# Sequence changes in a 69-residue minibinder against a Dependentiae nucleotidyltransferase

The target is a nucleotidyltransferase from unclassified Candidatus Dependentiae; the sequence shown may be one domain of it.

Target sequence: MEKIKNRQNSLEKSINSLERSVEKYKNKKFTDLNDYQEFRDSIIQRFEFTTDIFWKFISDYLKDEYSMQLDIIRPKPVLKESQNVGILSQEEHDLAIKMIESRNITSHSYNEELAEKITHEIPQYFDLIKTVFNRIKS

Starting binder sequence: QDEDDEDDMDLLELMIMLAEDLDDEDLEEYAEILADNLLRRGRRMSPEGQRQRVERIYEIVREAKERRQ

Co-folded model of the target and the binder:
Amino acid sequence: MEKIKNRQNSLEKSINSLERSVEKYKNKKFTDLNDYQEFRDSIIQRFEFTTDIFWKFISDYLKDEYSMQLDIIRPKPVLKESQNVGILSQEEHDLAIKMIESRNITSHSYNEELAEKITHEIPQYFDLIKTVFNRIKS
Amino acid sequence: QDEDDEDDMDLLELMIMLAEDLDDEDLEEYAEILADNLLRRGRRMSPEGQRQRVERIYEIVREAKERRQ
């Protein structure tokens, strides 16, 4: 009970932080390659943390609102269960899975080409997270 | 260089803000993400600069845990 409220607060703060970075990315104010590369690493790091809190928040929500006993507490199974009960549409679930795959790439296979690809994708992942969060937050 | 320090401070400020709400496990996970990023992706930061920022990250974790005692 208190755990989900604390995670909701953390997720909201992380979403707001990621939102500011997404807006900066869209405005493309970078004139120095090194400054852009450091910004890119920073927005990816905000994406990593926001994604991690997001699926854990979904897990907490399933436990509290649906009294669900989750045997497998990993991102993709949790997101699938959220689709099964109607929290995520099929399109939202499919995008969330792609988001988790991108998140996993940042942990294991980070290079310049992948960082650029993931950064380009982050705005749509941010929109997904914010939309779902606003739908289910209390 | 000041811009680089400002970006790093924003992420540390976020960590400090989140520390109020994160349990110890989540706080340590976030700290590891920040530290790993600095050690693997620290572009314009000297090894000493990286070490100092990693030390600051874990100092924030210790201080947050102490406030919860």

All structures and binding outcomes below are computed by a model, which scores each interface in silico; none is measured.

## 1. L18Y and E20G

The first variant carries L18Y and E20G, and its predicted binding is far weaker than that of the starting design, which remains the running best. Both positions lie on the binder's helix 1. Leu18 rests against the target's Ser10, and Glu20 forms a salt bridge with the target's Lys13. With Tyr18 and Gly20 the model finds no dependable placement, so the new contacts cannot be read. Glycine has no charge to offer Lys13, which may contribute, but the two mutations are not separated.

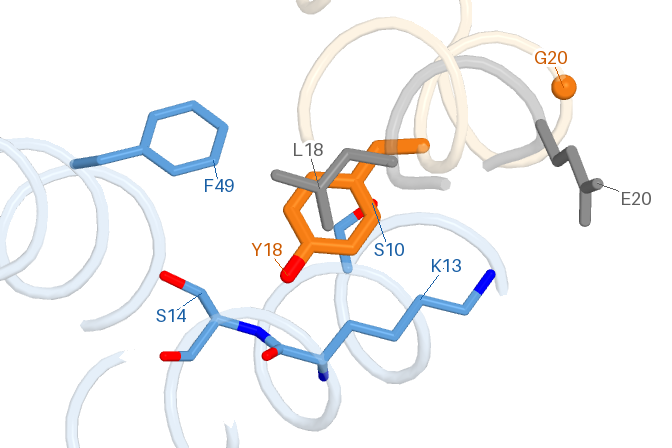
L18Y and E20G near the target's Ser10, Lys13, Ser14 and Phe49, with the old side chains gray, the new ones orange and the target's residues blue. The close-ups each come from a single predicted structure, whose polar contacts are dashed; only those that persist from model to model count as bonds in the text.

## 2. E3Q, Y30W, R41Q and R43Q

Combining E3Q, Y30W, R41Q and R43Q gives a variant with far weaker predicted binding, and the starting design stands. Glu3 has no steady contact with the target. Tyr30, on helix 2, packs against the target's Phe49. In the loop after helix 2, Arg41 pairs with the target's Glu48 and Arg43 with its Asp41 and Glu112. The variant's pose is too uncertain to show what replaces these contacts. Losing two positive charges beside acidic residues may hurt here, though Y30W could matter as much.

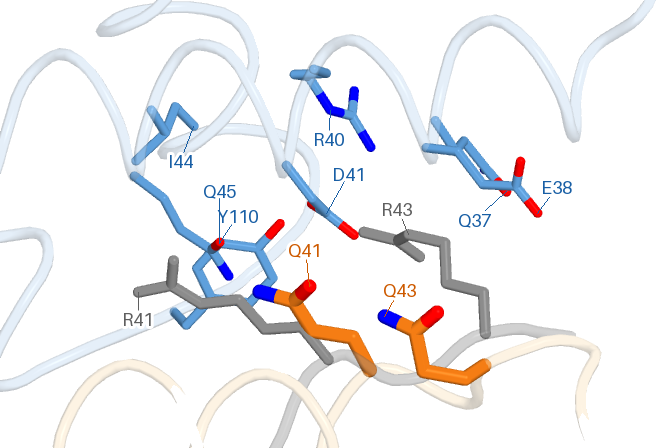
R41Q and R43Q near the target's Gln37, Glu38, Arg40, Asp41, Ile44, Gln45 and Tyr110.

## 3. D7E, L22E, D24P and E29Q

With D7E, L22E, D24P and E29Q together, predicted binding is stronger, and this variant becomes the running best. On helix 1, Asp7 makes only marginal contact with the target's Lys24 and Arg46, whereas Glu7 forms a salt bridge with Lys24 and packs on and hydrogen-bonds to Ser42. In the loop between the helices, Leu22 has little hold on the target's Ser10; Glu22 hydrogen-bonds to it and pairs with Arg7. On helix 2, Gln29 exchanges a salt bridge with the target's Lys56 for a hydrogen bond, and removes a negative charge from beside Asp52. Position 24 has no steady contact before or after. The gain plausibly reflects better-placed acids facing basic residues, but no single mutation can be credited.

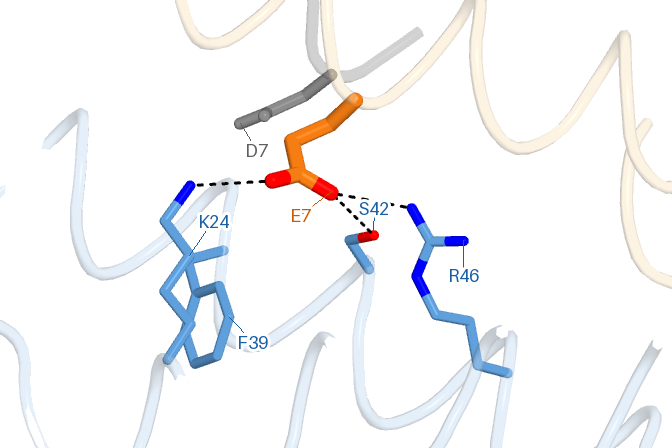
D7E near the target's Lys24, Phe39, Ser42 and Arg46.

## 4. D21Y and D26N

D21Y and D26N are tested next, and the variant's predicted binding is far weaker; the running best is unchanged. Asp21, late in helix 1, packs on the target's Asn6 and forms a salt bridge with Lys13. Asp26, early in helix 2, pairs with the target's Arg7 and Lys56. The altered binder has no reliable modelled position. Both mutations remove a negative charge that faces basic residues, a likely reason for the loss.

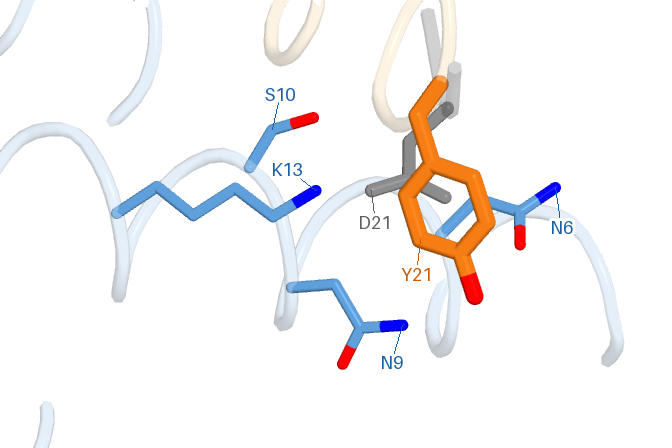
D21Y near the target's Asn6, Asn9, Ser10 and Lys13, with the variant laid onto the earlier design's pose.

## 5. D10L and N37F

This variant joins D10L on helix 1 to N37F on helix 2. Its predicted binding is far weaker than the running best's, so neither mutation is kept. Asp10 forms a salt bridge with the target's Arg20, and Asn37 lies against the target's Gln45. No trustworthy arrangement emerges for Leu10 or Phe37. Leucine cannot pair with an arginine, which may explain part of the drop; the share due to Phe37 is unknown.

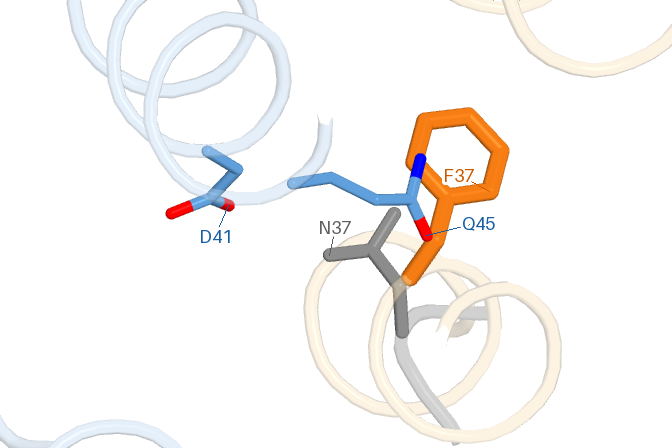
N37F near the target's Asp41 and Gln45, with the variant laid onto the earlier design's pose.

## 6. E7F, L18M, Y30Q and I33A

E7F, L18M, Y30Q and I33A produce a variant whose predicted binding is far weaker, and the running best holds. Glu7 contributes its salt bridge with the target's Lys24 and its hydrogen bond to Ser42. Leu18 and Tyr30 both touch the target's Ile53, Tyr30 also packs on Phe49, and Ile33 covers Gln45, Glu48 and Phe49. The model cannot settle the new interface. Gln30 and Ala33 offer less nonpolar surface to Phe49, a possible cause, but the four mutations remain entangled.

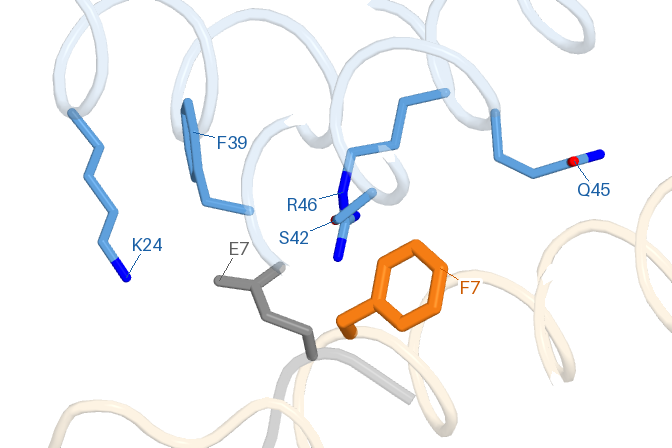
E7F near the target's Lys24, Phe39, Ser42, Gln45 and Arg46.

## 7. E22R and R43N

Here E22R and R43N are paired, and predicted binding is far weaker, leaving the running best in place. Glu22 pairs with the target's Arg7 and hydrogen-bonds to Ser10. Arg43 has acidic partners in the target's Asp41 and Glu112, but also sits near the like-charged Arg40. The variant yields no clear docked position. Arg22 would bring a positive charge towards Arg7, where repulsion is expected, although R43N may share the blame.

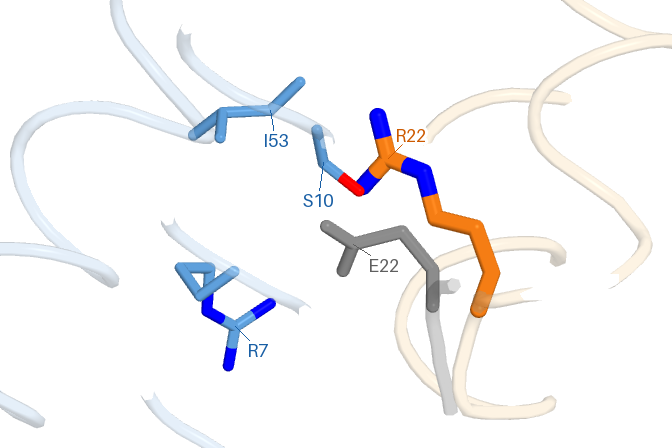
E22R near the target's Arg7, Ser10 and Ile53, with the variant laid onto the earlier design's pose.

## 8. E7D, L11E, E22K and R41V

The variant with E7D, L11E, E22K and R41V has far weaker predicted binding and is set aside. In the running best, Glu7 and Glu22 hold the target's Lys24 and Arg7 respectively. Leu11, on helix 1, packs on the target's Gln45, Arg46 and Phe49, while Arg41 pairs with Glu48 and hydrogen-bonds to the backbone of Thr106. What becomes of these contacts is unresolved. Lys22, like an arginine there, would face Arg7 with the same charge, one plausible problem among four mutations.

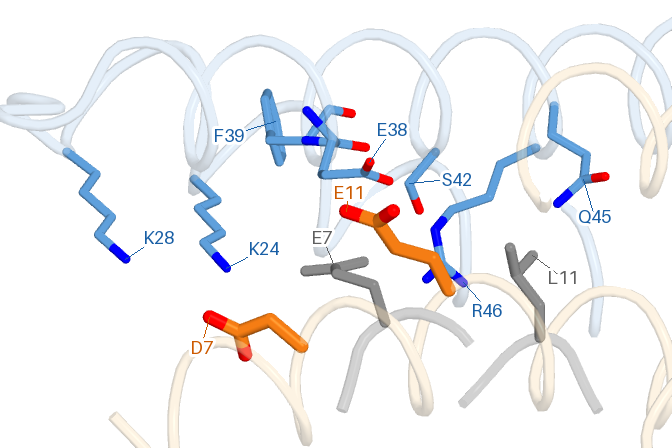
E7D and L11E near the target's Lys24, Lys28, Glu38, Phe39, Ser42, Gln45 and Arg46, with the variant laid onto the earlier design's pose.

## 9. D10I, L11W, R41F and R43A

D10I, L11W, R41F and R43A together leave predicted binding far weaker, so the running best carries on. Asp10 pairs with the target's Arg20, and Arg41 and Arg43 pair with acids on the target, Glu48 for the first and Asp41 and Glu112 for the second. Leu11 packs close to Phe49. The modelled pose is again unreliable. Three charged side chains give way to nonpolar ones, which may cost several ion pairs at once; the effect of the larger Trp11 cannot be told apart.

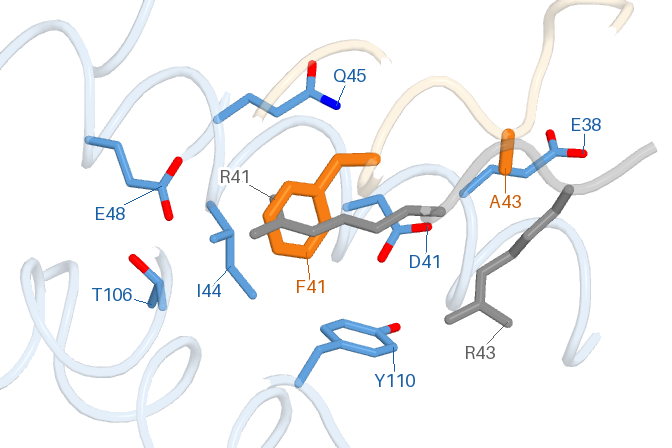
R41F and R43A near the target's Glu38, Asp41, Ile44, Gln45, Glu48, Thr106 and Tyr110.

## 10. I33M and N37R

I33M and N37R, both on helix 2, give stronger predicted binding, and the variant becomes the running best. Met33 still packs on the target's Glu48 and Phe49 but leaves Gln45. Arg37 packs on Asp41 as well as Gln45, and hydrogen-bonds to Gln45. Nearby, the binder's Arg41 gains a salt bridge with the target's Asp41 but loses its hydrogen bond to the backbone of Thr106. The longer, positively charged Arg37 suits a site beside an acid, a likely source of the gain, though I33M is not tested apart from it.

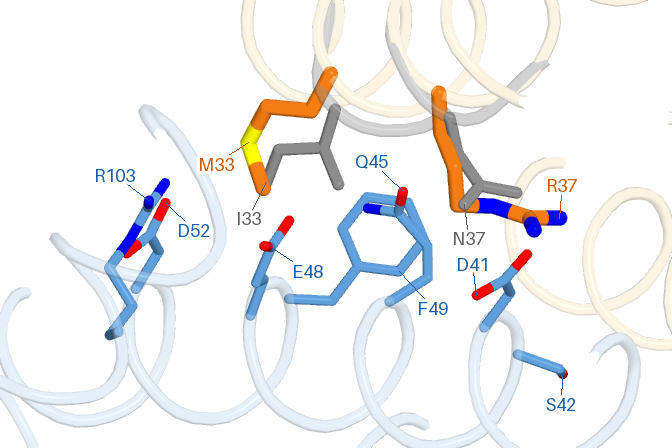
I33M and N37R near the target's Asp41, Ser42, Gln45, Glu48, Phe49, Asp52 and Arg103.

## 11. D10E, D26S, Q29N and R41N

Introducing D10E, D26S, Q29N and R41N makes predicted binding far weaker, and the running best is retained. Asp10 now pairs with the target's Arg46, and Asp26 with Arg7 and Lys56. Gln29 hydrogen-bonds to Asp52 and Lys56, while the binder's Arg41 pairs with the target's Asp41. None of the replacements can be placed with confidence. Ser26 takes a negative charge away from two basic residues, a plausible weakness, but the other three mutations could also contribute.

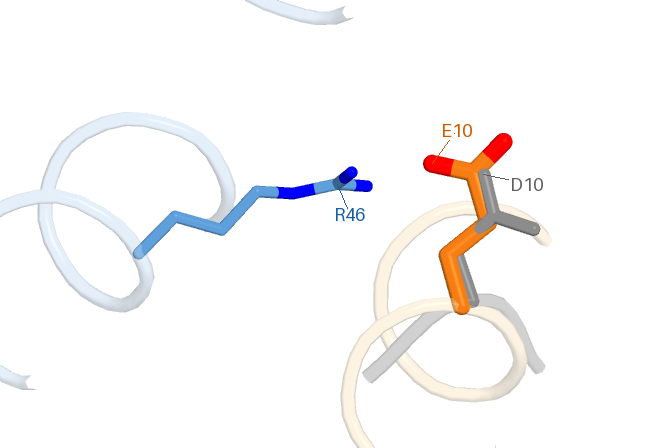
D10E near the target's Arg46, with the variant laid onto the earlier design's pose.

## 12. D2P and R43F

Changing two loop positions, D2P and R43F, results in far weaker predicted binding, and the variant is not carried forward. In the running best neither Asp2 nor Arg43 keeps a steady contact with the target, and neither Pro2 nor Phe43 acquires one. The only noted loss is the packing of the binder's Arg41 on the target's Tyr110. These contacts do not account for so large a drop.

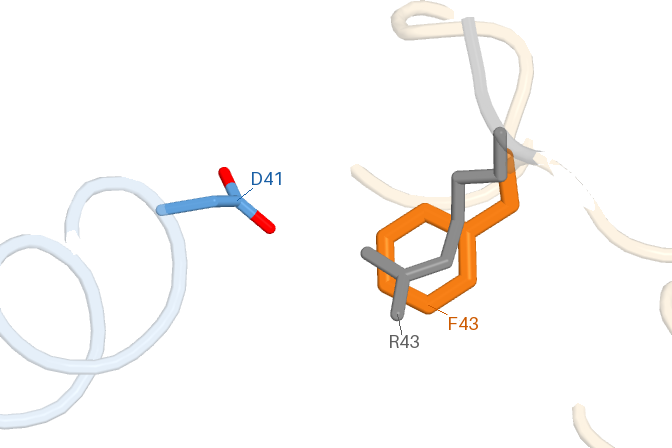
R43F near the target's Asp41.

## 13. D8V and R43F

R43F returns, this time with D8V, and predicted binding is stronger; this variant is the new running best. Position 8, on helix 1, has no steady target contact as either residue. Phe43 now packs on the target's Glu38 and Asp41. Arg37 also reaches Ile44, and the backbone of the binder's Arg44 hydrogen-bonds to Glu38. The bulk of Phe43 may help by adding contact surface, but the opposite result beside D2P shows that its effect depends on context.

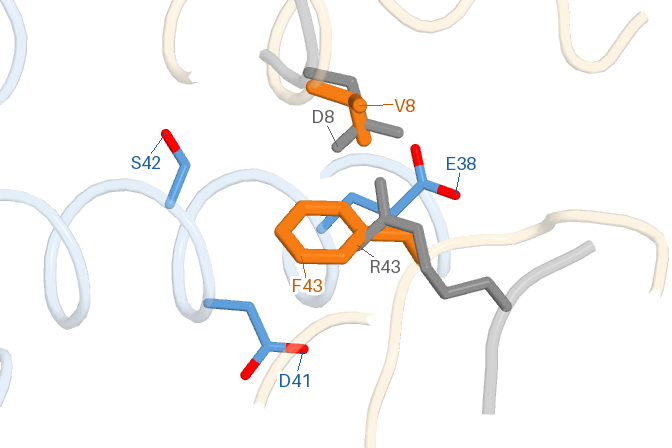
R43F and D8V near the target's Glu38, Asp41 and Ser42.

## 14. Q1P and R41E

Q1P and R41E leave predicted binding essentially unchanged, so the running best is kept. Position 1 touches nothing steadily in either form. Arg41 packs on the target's Tyr110 but lies near the like-charged Arg40; Glu41 has only a slight contact with Asp41, again a like charge. Each side chain thus has an unfavorable neighbor, which may be why the exchange is nearly neutral.

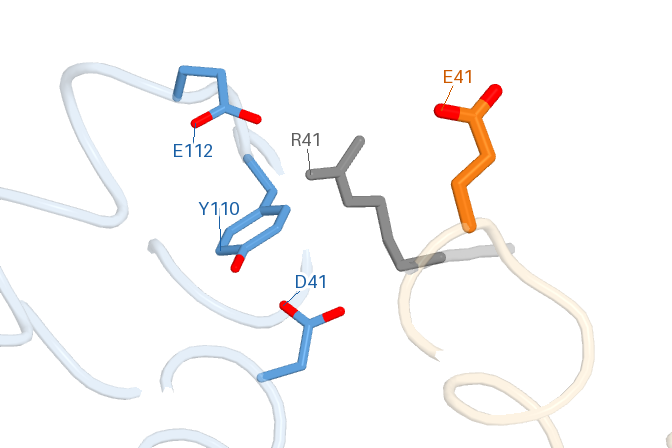
R41E near the target's Asp41, Tyr110 and Glu112.

## 15. E7D and L34I

For the variant bearing E7D and L34I, predicted binding is far weaker, and the running best survives. Glu7 has salt bridges with the target's Lys24 and Arg46, packs on Phe39 and Ser42, and hydrogen-bonds to Ser42. Asp7 keeps only faint contact with Lys24, Ser42 and Arg46. On helix 2, Ile34 retains the packing on Gln45 and adds Phe49, yet Met15 and Leu18 lose their hold on Phe49. Aspartate's shorter side chain probably reaches less well, although L34I may also disturb the packing.

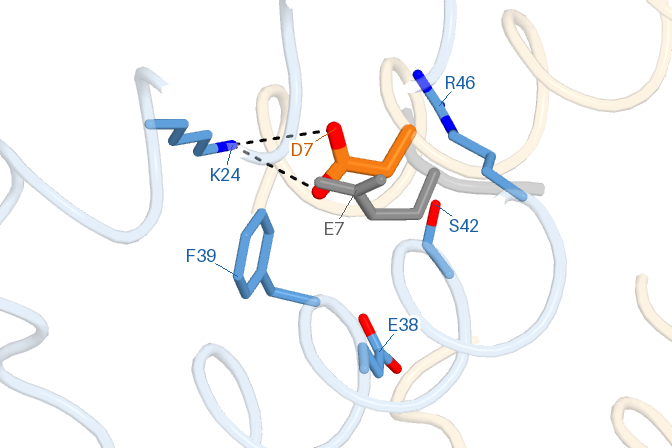
E7D near the target's Lys24, Glu38, Phe39, Ser42 and Arg46.

## 16. M17D, L18H, L34N and R37H

M17D, L18H, L34N and R37H bring far weaker predicted binding, and the running best remains. Met17 packs on the target's Lys13, to which its backbone also hydrogen-bonds. Leu18 covers Ser10, Phe49 and Ile53, and Leu34 covers Gln45. Arg37 pairs with Asp41 and Glu48. The variant's interface cannot be modelled with confidence. Three nonpolar side chains become polar or charged, which would be expected to weaken packing, but R37H is a further unseparated change.

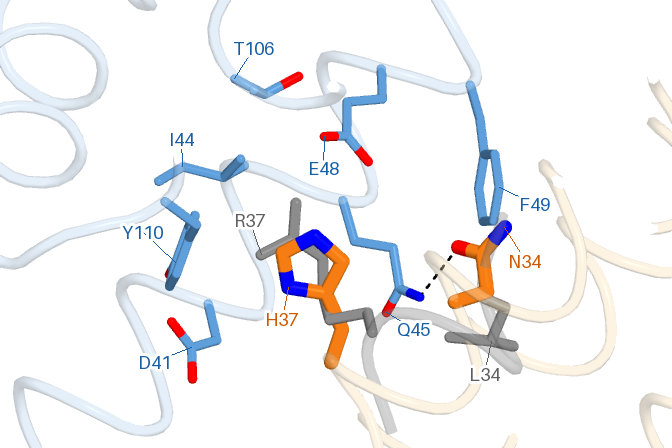
R37H and L34N near the target's Asp41, Ile44, Gln45, Glu48, Phe49, Thr106 and Tyr110.

## 17. E22L and R44D

E22L and R44D yield far weaker predicted binding, and the running best is unchanged. Leu22 packs on the target's Ile53 but gives up Glu22's contacts with Arg7 and Ser10. Arg44, in the loop after helix 2, pairs with the target's Asp35 and Glu38; Asp44 has no steady contact. The whole pose shifts, and Asp10 loses its salt bridge with Arg46. Asp44 puts a negative charge where the target is acidic, a probable but not isolated cause.

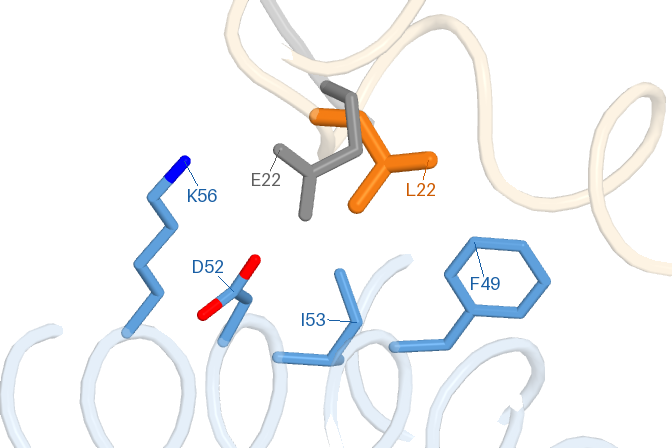
E22L near the target's Phe49, Asp52, Ile53 and Lys56, with the old binder laid onto the new pose.

## Overall best and what the target favors

The overall best is the variant with D8V and R43F, which also carries D7E, L22E, D24P, E29Q, I33M and N37R. Its predicted binding is far stronger than the starting design's, and its interface is modelled with confidence.

Final binder sequence: QDEDDEEVMDLLELMIMLAEDEDPEDLEQYAEMLADRLLRRGFRMSPEGQRQRVERIYEIVREAKERRQ

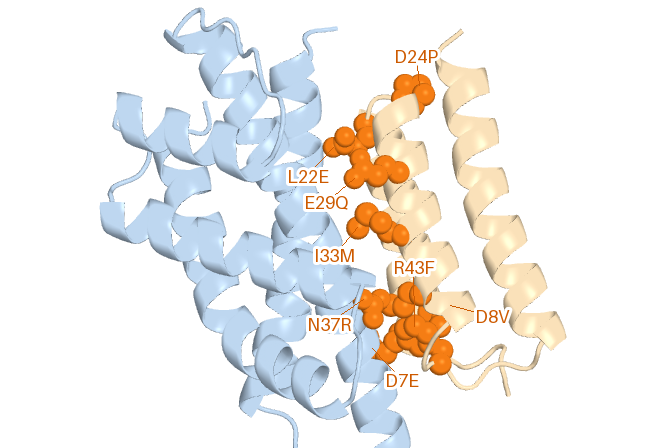
The whole final complex, with the target pale blue, the binder pale orange and the side chains that differ from the start shown as orange spheres.

The predictions favor a binder whose charges mirror the target's. Along helix 1 and into helix 2, acids at positions 7, 10, 20, 21, 22 and 26 face the target's Lys24, Arg46, Lys13, Arg7 and Lys56. Glutamate looks preferable to aspartate at position 7. At position 22, arginine, lysine and leucine all appear in weaker variants, and the two basic residues would face Arg7 with a like charge. Position 10 is less clear, since even glutamate appears in a weaker combination.

Between the helices, nonpolar side chains at positions 11, 14, 15, 18, 30, 33 and 34 cover the target's Phe49 and its surroundings. Methionine is accepted at 33, while polar replacements at 18, 30 and 34 occur only in weaker variants.

At the far end, the target's Asp35, Glu38, Asp41 and Glu48 favor arginine at positions 37 and 44, and an acid at 44 is best avoided. Phenylalanine at 43 can serve, but only one of its two combinations is favorable. Position 41 seems tolerant in the final design, where glutamate does about as well as arginine. Because every variant combines mutations, these preferences are inferences to test one position at a time.